Scientist: The target is a CatB-related O-acetyltransferase from Acinetobacter. What is the site like?

Colleague: Mostly loops, beside strands and a helix near the N-terminus. Every structure and outcome here is computed, with no affinity measured.

Scientist: The target sequence is: MKRQYIELKKNMSKYHIYFTRNGNSRFLDDDYINFLENVEIEPFCAFLVGNNIWSMGAFSYSWSLLPITTKVGRYCSIAEGVRVLGLRHPHEWLTTSATTYDRNFIIYQKYLEINKMDQNARRLPNNPELKVLDIGHDVWIGARALLKPTITIGNGAVIAANSVVTKDVPPYAIVGGNPAKIIKFRFDEDT

The starting minibinder, which receives all the mutations, is: RRRDDDDDRRRRRRRRDADSVELLIRLLEIVVKNPDRYPKNEIRNFKNLIAFLSPSFKKKLQKEYSIKELKEWAKKNPDKIFEEFQRRPRLRIQ

In silico complex, binder last:
Amino acid sequence: MKRQYIELKKNMSKYHIYFTRNGNSRFLDDDYINFLENVEIEPFCAFLVGNNIWSMGAFSYSWSLLPITTKVGRYCSIAEGVRVLGLRHPHEWLTTSATTYDRNFIIYQKYLEINKMDQNARRLPNNPELKVLDIGHDVWIGARALLKPTITIGNGAVIAANSVVTKDVPPYAIVGGNPAKIIKFRFDEDT
Amino acid sequence: RRRDDDDDRRRRRRRRDADSVELLIRLLEIVVKNPDRYPKNEIRNFKNLIAFLSPSFKKKLQKEYSIKELKEWAKKNPDKIFEEFQRRPRLRIQ
Repeated sequence: MKRQYIELKKNMSKYHIYFTRNGNSRFLDDDYINFLENVEIEPFCAFLVGNNIWSMGAFSYSWSLLPITTKVGRYCSIAEGVRVLGLRHPHEWLTTSATTYDRNFIIYQKYLEINKMDQNARRLPNNPELKVLDIGHDVWIGARALLKPTITIGNGAVIAANSVVTKDVPPYAIVGGNPAKIIKFRFDEDT
Repeated sequence: RRRDDDDDRRRRRRRRDADSVELLIRLLEIVVKNPDRYPKNEIRNFKNLIAFLSPSFKKKLQKEYSIKELKEWAKKNPDKIFEEFQRRPRLRIQ
């Protein structure tokens, strides 16, 4: 769902939920903010780019635009340029083109319309209702990391910059690379 | 239908707050086991963040409990910390 900033502004200020590093506004009153119905946001967090808000715990902030379905715990640091991977093209079909399932994209819609072709699309093989990106507490996500949309990132995990994370990350793991692998854990048995 | 959705939301929130208490206690243990590993200002900032979430922890901090005493108190009182985390204000947008 979406609402104009003027409808949210007072409550955001009351709970110390910010949209810039210094607390100044970056929205006009009639700008739209996107969110899930019944989203819950704790005080002292920040959404520093874009016009999405999501479930976020106290003292977490994001320099990245994440999907409104995202859940983030407390004490998280999400650097700039972090993205959630988009819809996968089904490589097992005859073609990887979205012409078979994305009837709303103008290039496919107009091509099909002009040629008087069937505009019905095949269903996507992945059902987006299953899992959401779930980020625990005390997570640090490095700049420009790419995340699969349905993973869980455990408490205390660290995602190195420029990583491609395709699997769940265990608590306290430091991961990096493409695809991301566990480099080490933050705390060993001697810690 | 709405009752089921509200119950699911409450269970997820309780689980996240229980996880947050567990994380708090583990971090306190790490600091106690490694007294020279972390800068004093980092430890102070960590304690202040917890004090925001837990008024009982804040009171112990104001009484100048050592980090070891805070850890022992937290391990003995996990349910109190959990209840305090549950009561922290949250903005819910409908």

The first trial is Ile50→Thr, in helix 2, where isoleucine grazes target Tyr75. Before I order it, does it hurt binding?

Colleague: Yes, predicted binding suffers badly, and no reliable pose emerges. So slight a contact doesn't explain the loss.

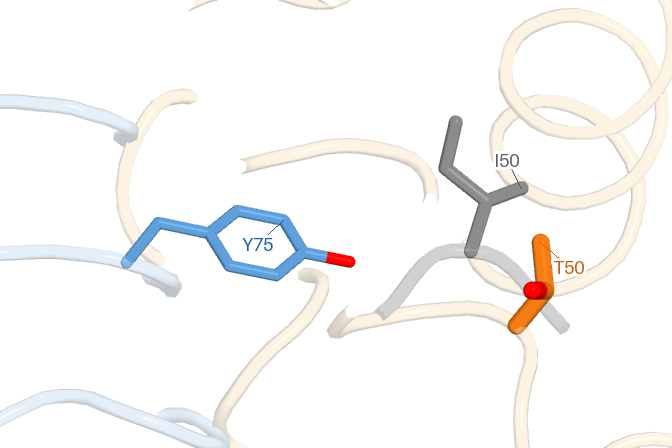
Ile50→Thr near target Tyr75, overlaid on the earlier pose, with the old side chain gray, the new orange and target residues blue. These views use one predicted model apiece and draw its polar contacts as dashes; the description keeps to bonds found in a majority of the models.

Scientist: Ser20, in helix 1, hydrogen-bonds to target Arg74 and rests against His137. Would Ser20→Asp hurt how the binder sticks?

Colleague: No, it should help greatly, and it becomes the running best. Aspartate forms a salt bridge with target Arg74 and a hydrogen bond to Tyr75, keeping the His137 contact. Its negative charge probably suits the arginine better than a hydroxyl does.

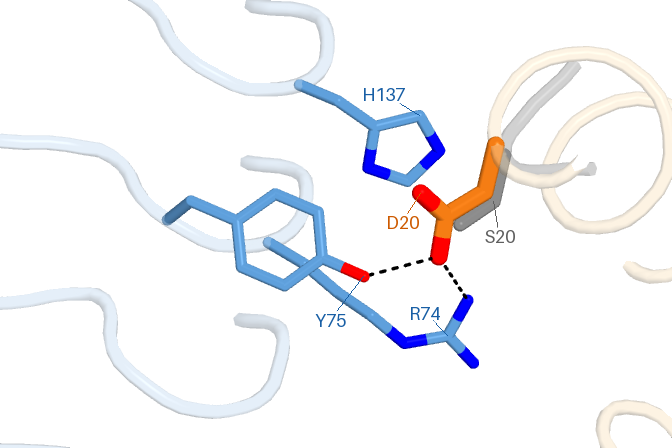
Ser20→Asp with target Arg74, Tyr75 and His137.

Scientist: Would Arg12→Tyr + Ile50→Ala + Lys71→Leu + Arg88→Ala change binding? Arg12 sits near the target's like-charged Lys71; the others make no lasting contact.

Colleague: Yes, predicted binding is stronger, and all four carry forward. Tyr12 lies against target Lys71, and binder Arg15 gains a salt bridge to target Asp134. Relieving repulsion may help, but no mutation can be credited alone.

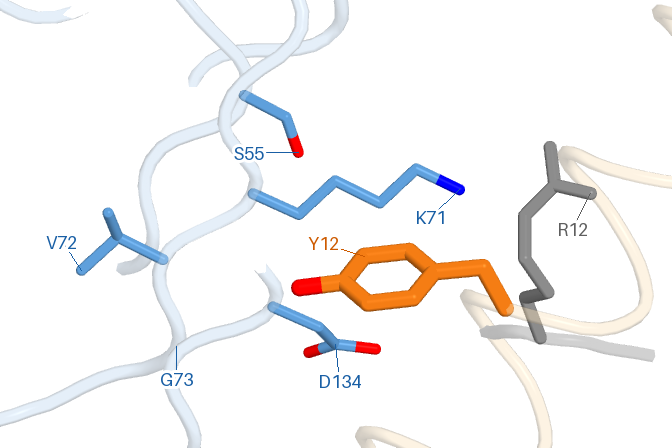
Arg12→Tyr with target Lys71 and Asp134.

Scientist: Is Tyr12→Arg + Ile93→Thr a downgrade from the running best? Tyr12 touches target Lys71. Ile93, in the binder's strand, contacts target Leu8, Phe35 and Val39, and pairs its backbone with Asn38 and Val39.

Colleague: Yes, a large predicted downgrade. The like charges meet again, and Thr93 loses the backbone pairing and target Leu8. Either could contribute.

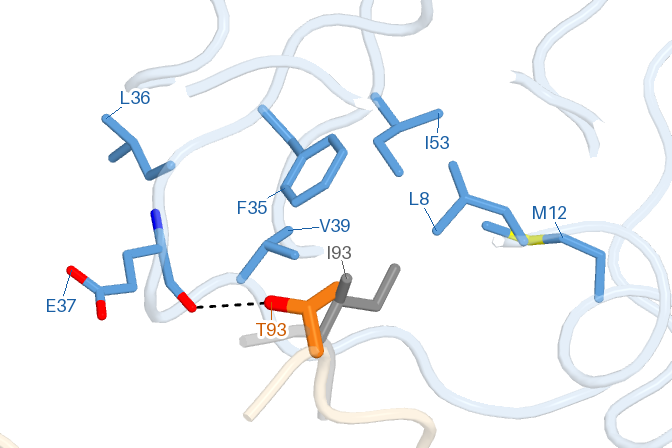
Ile93→Thr with target Leu8, Phe35, Glu37 and Val39.

Scientist: Asp19 only brushes target His137 and Asn155. If I drop Asp19→Glu, am I missing a better binder?

Colleague: No, it should bind about the same, so Asp19 stays. Glutamate keeps the charge and hydrogen-bonds to target Asn155, with no evident benefit.

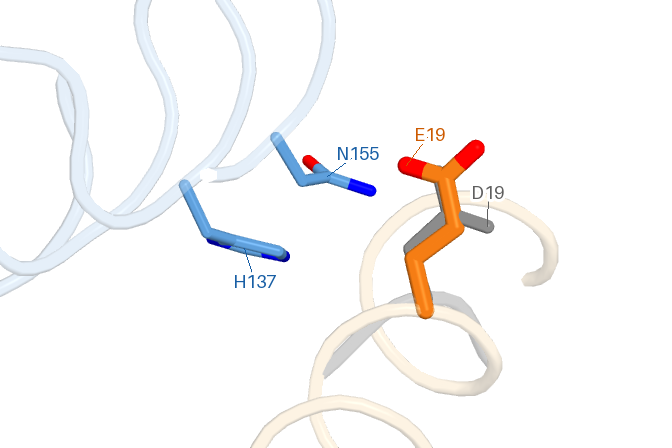
Asp19→Glu with target His137 and Asn155.

Scientist: Arg15 bridges to target Asp134. Leu91 nestles among target Asn11, Met12, Tyr15 and Ile17, pairing its backbone with Ile41. Before I order Arg15→His + Leu91→Pro, does it hurt?

Colleague: Yes, predicted binding suffers severely, leaving no dependable pose. Histidine is mostly uncharged, and proline lacks the amide hydrogen used in strand pairing, so both are suspects.

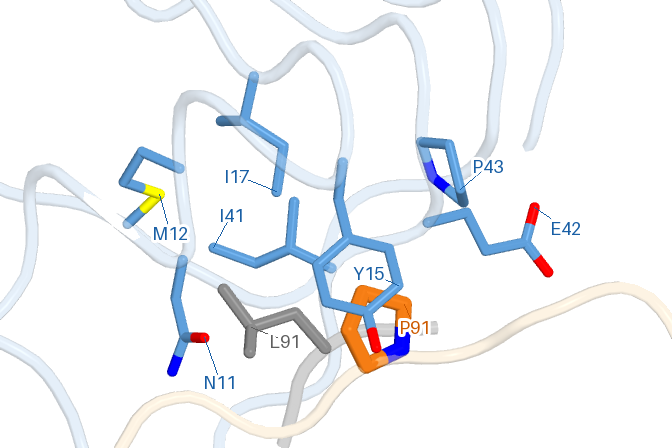
Leu91→Pro with target Asn11, Met12, Tyr15, Ile17 and Ile41.

Scientist: Arg16 forms a salt bridge with target Glu42 and touches His137, while Asp20 engages target Arg74, Tyr75 and His137. Would Arg16→Ile + Asp20→Glu hurt?

Colleague: Yes, it's predicted to hurt a lot. Both new residues touch only target His137, and both salt bridges vanish. Isoleucine has no charge, and glutamate may be too long here.

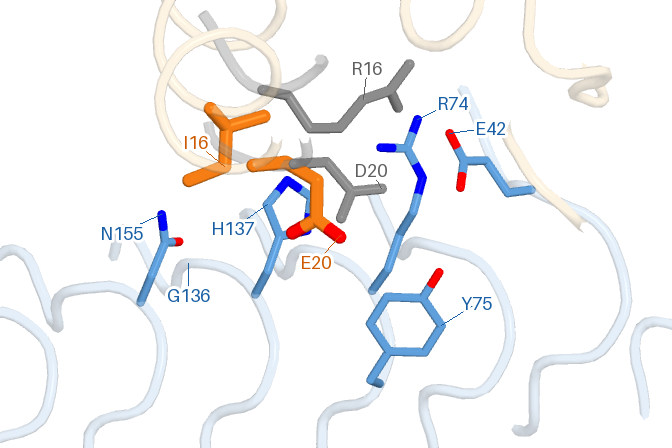
Arg16→Ile + Asp20→Glu with target Glu42, Arg74, Tyr75 and His137.

Scientist: Arg9 leans on target Glu40, and Gln94's backbone hydrogen-bonds to target Arg3. Would Arg9→Gln + Gln94→Asn bind any differently?

Colleague: No, essentially no differently in the prediction, and neither is kept. Gln9 hydrogen-bonds to target Asn38's backbone. Asn94 retains the bond to target Arg3, presumably because it needs no particular side chain.

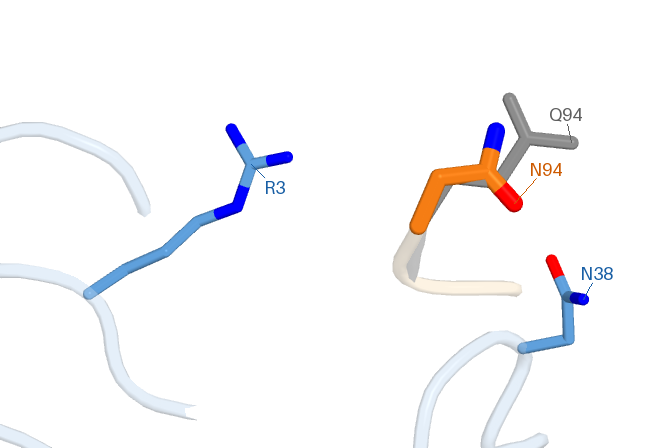
Gln94→Asn with target Arg3 and Asn38.

Scientist: Should Leu53→Glu + Ile93→His count as a downgrade? Leu53 lies against target Arg74 and Tyr75, and Ile93 against target Leu8, Phe35 and Val39.

Colleague: Yes, a steep one by prediction, with no convincing pose. Both put polar groups where hydrocarbon fitted, which may be costly, though their effects can't be separated.

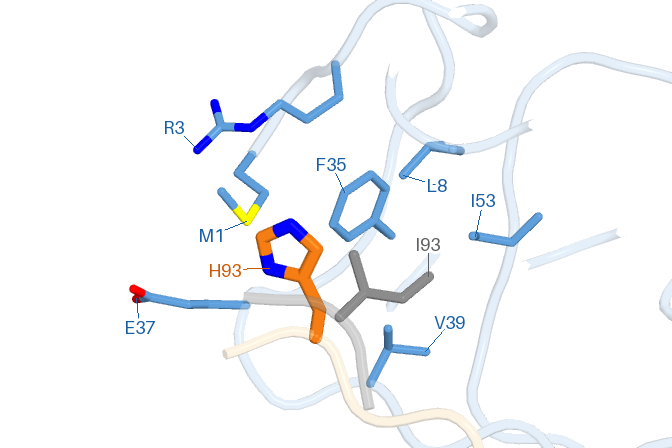
Ile93→His with target Leu8, Phe35 and Val39.

Scientist: Arg37 skims target Thr191, Leu49 touches target Phe59 and Tyr75, Arg90 touches target Glu40 and Glu42, and Ile93 holds its hydrophobic patch. Would skipping Arg37→Lys + Leu49→Ile + Arg90→Ala + Ile93→Arg forfeit a better binder?

Colleague: No, predicted binding declines. The pose shifts; Ile49 keeps its partners, but Lys37 and Ala90 have no steady ones. Arg93 leaves the patch and meets target Arg3, a plausibly unfavorable pairing of charges.

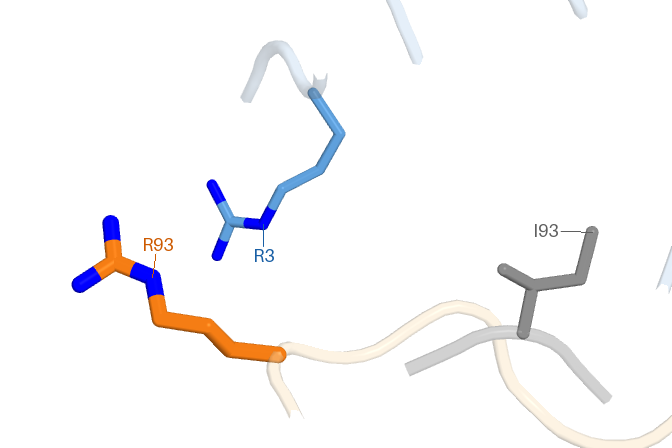
Ile93→Arg with target Arg3, the old binder overlaid on the new pose.

Scientist: Arg26 rests on target Tyr172, and Phe52 on target Pro43, Phe44 and Phe59. Before I order Arg26→Lys + Phe52→Tyr, does it hurt?

Colleague: No, it's predicted to help, making this the running best. Lys26 keeps target Tyr172, while Tyr52 keeps both phenylalanines but loses Pro43. Charge and aromatic character are preserved, and the contacts don't explain the gain.

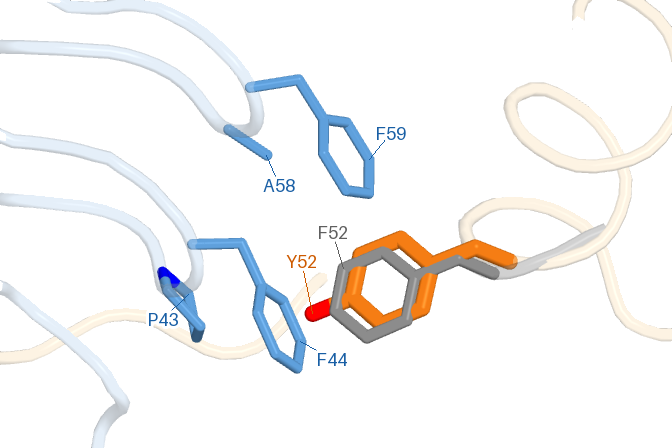
Phe52→Tyr with target Pro43, Phe44 and Phe59.

Scientist: Would Ile93→Thr alone hurt? Isoleucine now touches target Phe35 and Val39, and still pairs with the target's strand.

Colleague: Yes, it's predicted to hurt. Threonine keeps both side-chain contacts, but the pairing disappears, as do the neighboring hydrogen bonds to target Asn38 and Arg3. A smaller, more polar residue probably anchors the strand less well.

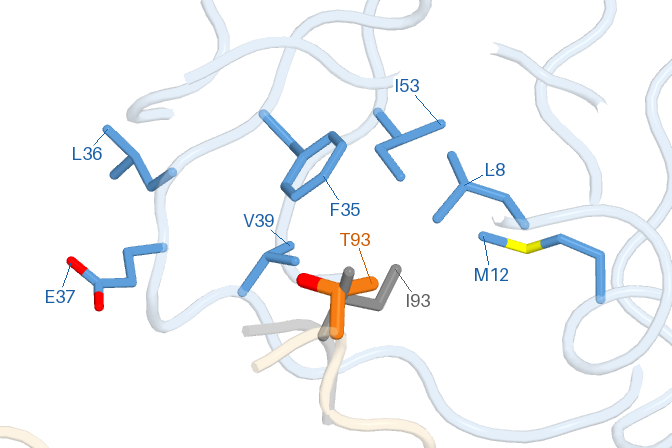
Ile93→Thr with target Phe35 and Val39.

Scientist: Leu23 touches target Tyr75, Asp138 and Tyr172; Arg92 hydrogen-bonds to target Asn38 and touches Glu40. Would Leu23→Phe + Arg92→Lys change binding?

Colleague: Yes, it should be much weaker. Phe23 keeps the same neighbors, but Lys92 loses the hydrogen bond, and binder Asp19 loses its bond to target Asn155. The ring's bulk or the missing guanidinium could be responsible.

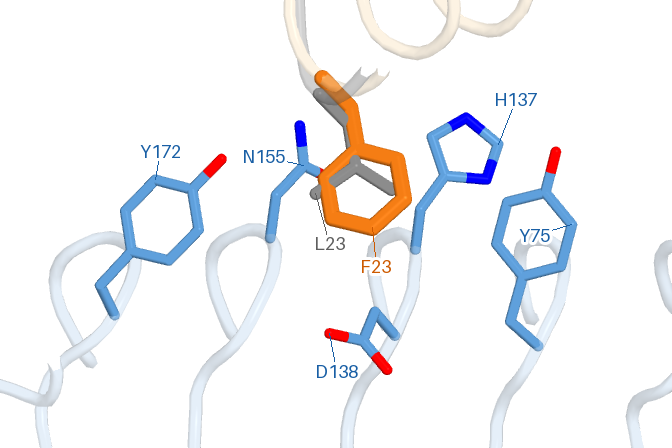
Leu23→Phe with target Tyr75, Asp138 and Tyr172.

Scientist: Is Arg15→Tyr + Tyr38→Trp a downgrade? Arg15 bridges to target Asp134, and Tyr38, in a loop, just reaches target Phe187.

Colleague: Yes, a major predicted downgrade. Trp38 settles against target Phe187, but binder Tyr15 finds no stable partner. The lost salt bridge may outweigh the added packing, though neither mutation is isolated.

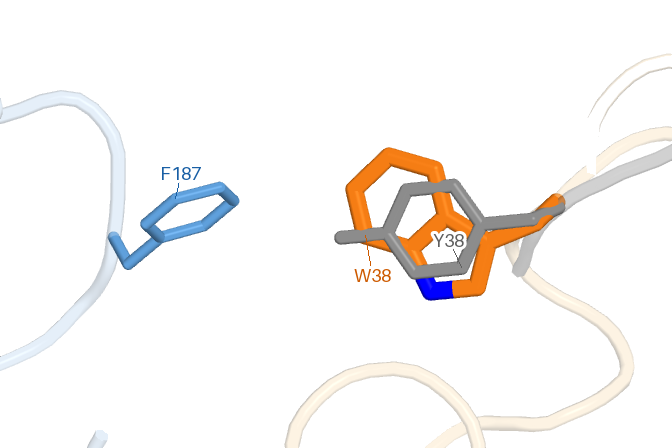
Tyr38→Trp with target Phe187.

Scientist: I'm tempted to drop Ile93→Arg alone, which replaces the residue on target Phe35 and Val39. Would I miss a better binder?

Colleague: No, predicted binding declines. Arginine merely grazes target Glu37 and Val39, and the strand pairing is lost. As with threonine, the likely problem is a poor match to a hydrophobic patch.

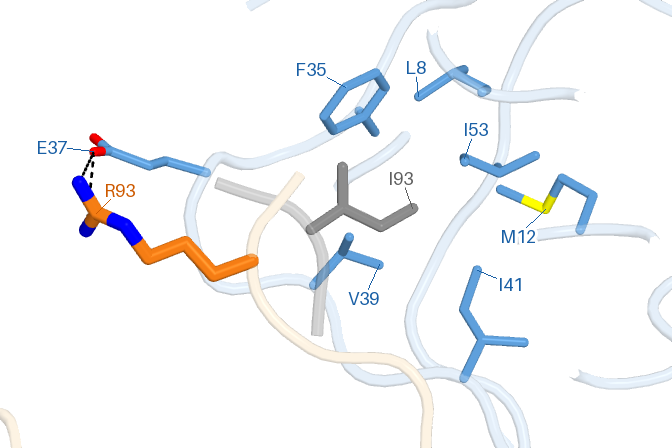
Ile93→Arg with target Phe35, Glu37 and Val39.

Scientist: Asp19's backbone now hydrogen-bonds to target Asn155. Before I order Asp19→Leu, does it hurt?

Colleague: Yes, predicted binding suffers greatly. That bond survives, but binder Arg15 loses its salt bridge to target Asp134. Since glutamate is tolerated, an acid here may help position Arg15 from one helical turn away.

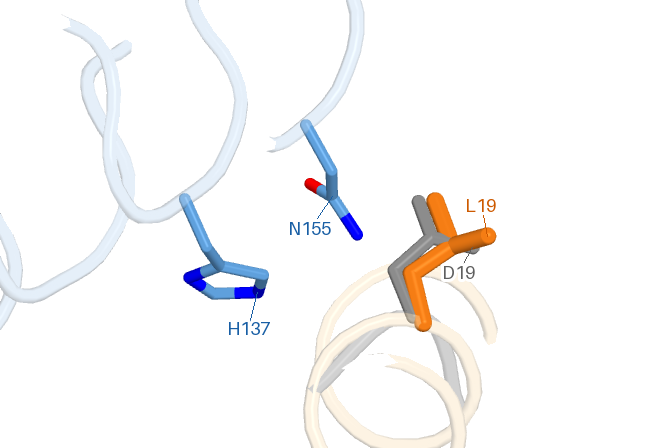
Asp19→Leu with target His137 and Asn155.

Scientist: Which design comes out best overall?

Colleague: The one combining Arg12→Tyr + Ser20→Asp + Arg26→Lys + Ile50→Ala + Phe52→Tyr + Lys71→Leu + Arg88→Ala. It is predicted to bind far better than the start, with a confidently modelled interface.

Its sequence is: RRRDDDDDRRRYRRRRDADDVELLIKLLEIVVKNPDRYPKNEIRNFKNLAAYLSPSFKKKLQKEYSIKELLEWAKKNPDKIFEEFQRAPRLRIQ

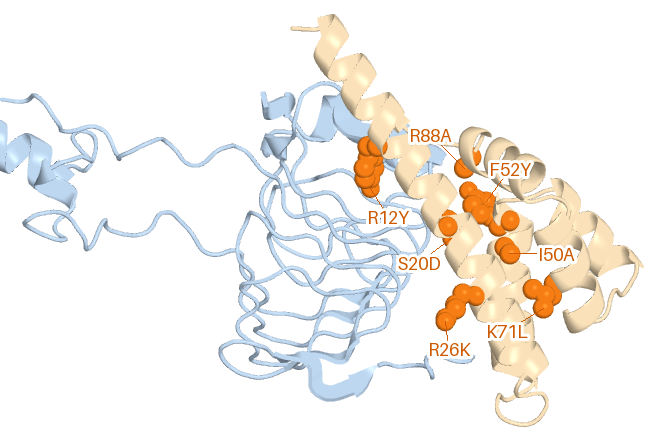
The final complex, target pale blue and binder pale orange, with side chains that differ from the start as orange spheres.

Scientist: So what does this target want from a binder?

Colleague: The predictions favor matched charges along helix 1, most clearly Asp20 against target Arg74. They also favor an acid at binder position 19 and, less certainly, Arg15 and Arg16 facing target Asp134 and Glu42, with uncharged Tyr12 beside target Lys71.

For packing, the favored design sets Leu23 against target Tyr75 and Tyr172, Leu27 and Ile30 against target Phe187, and Leu49 and aromatic Tyr52 against target Phe59. Its strand pairs with the target's, held by hydrophobic Leu91 and Ile93.

The predictions argue against polar or charged residues at binder position 93, leucine at 19 and threonine at 50. Proline in the strand and glutamate at 20 also look risky, though each appears only alongside another mutation.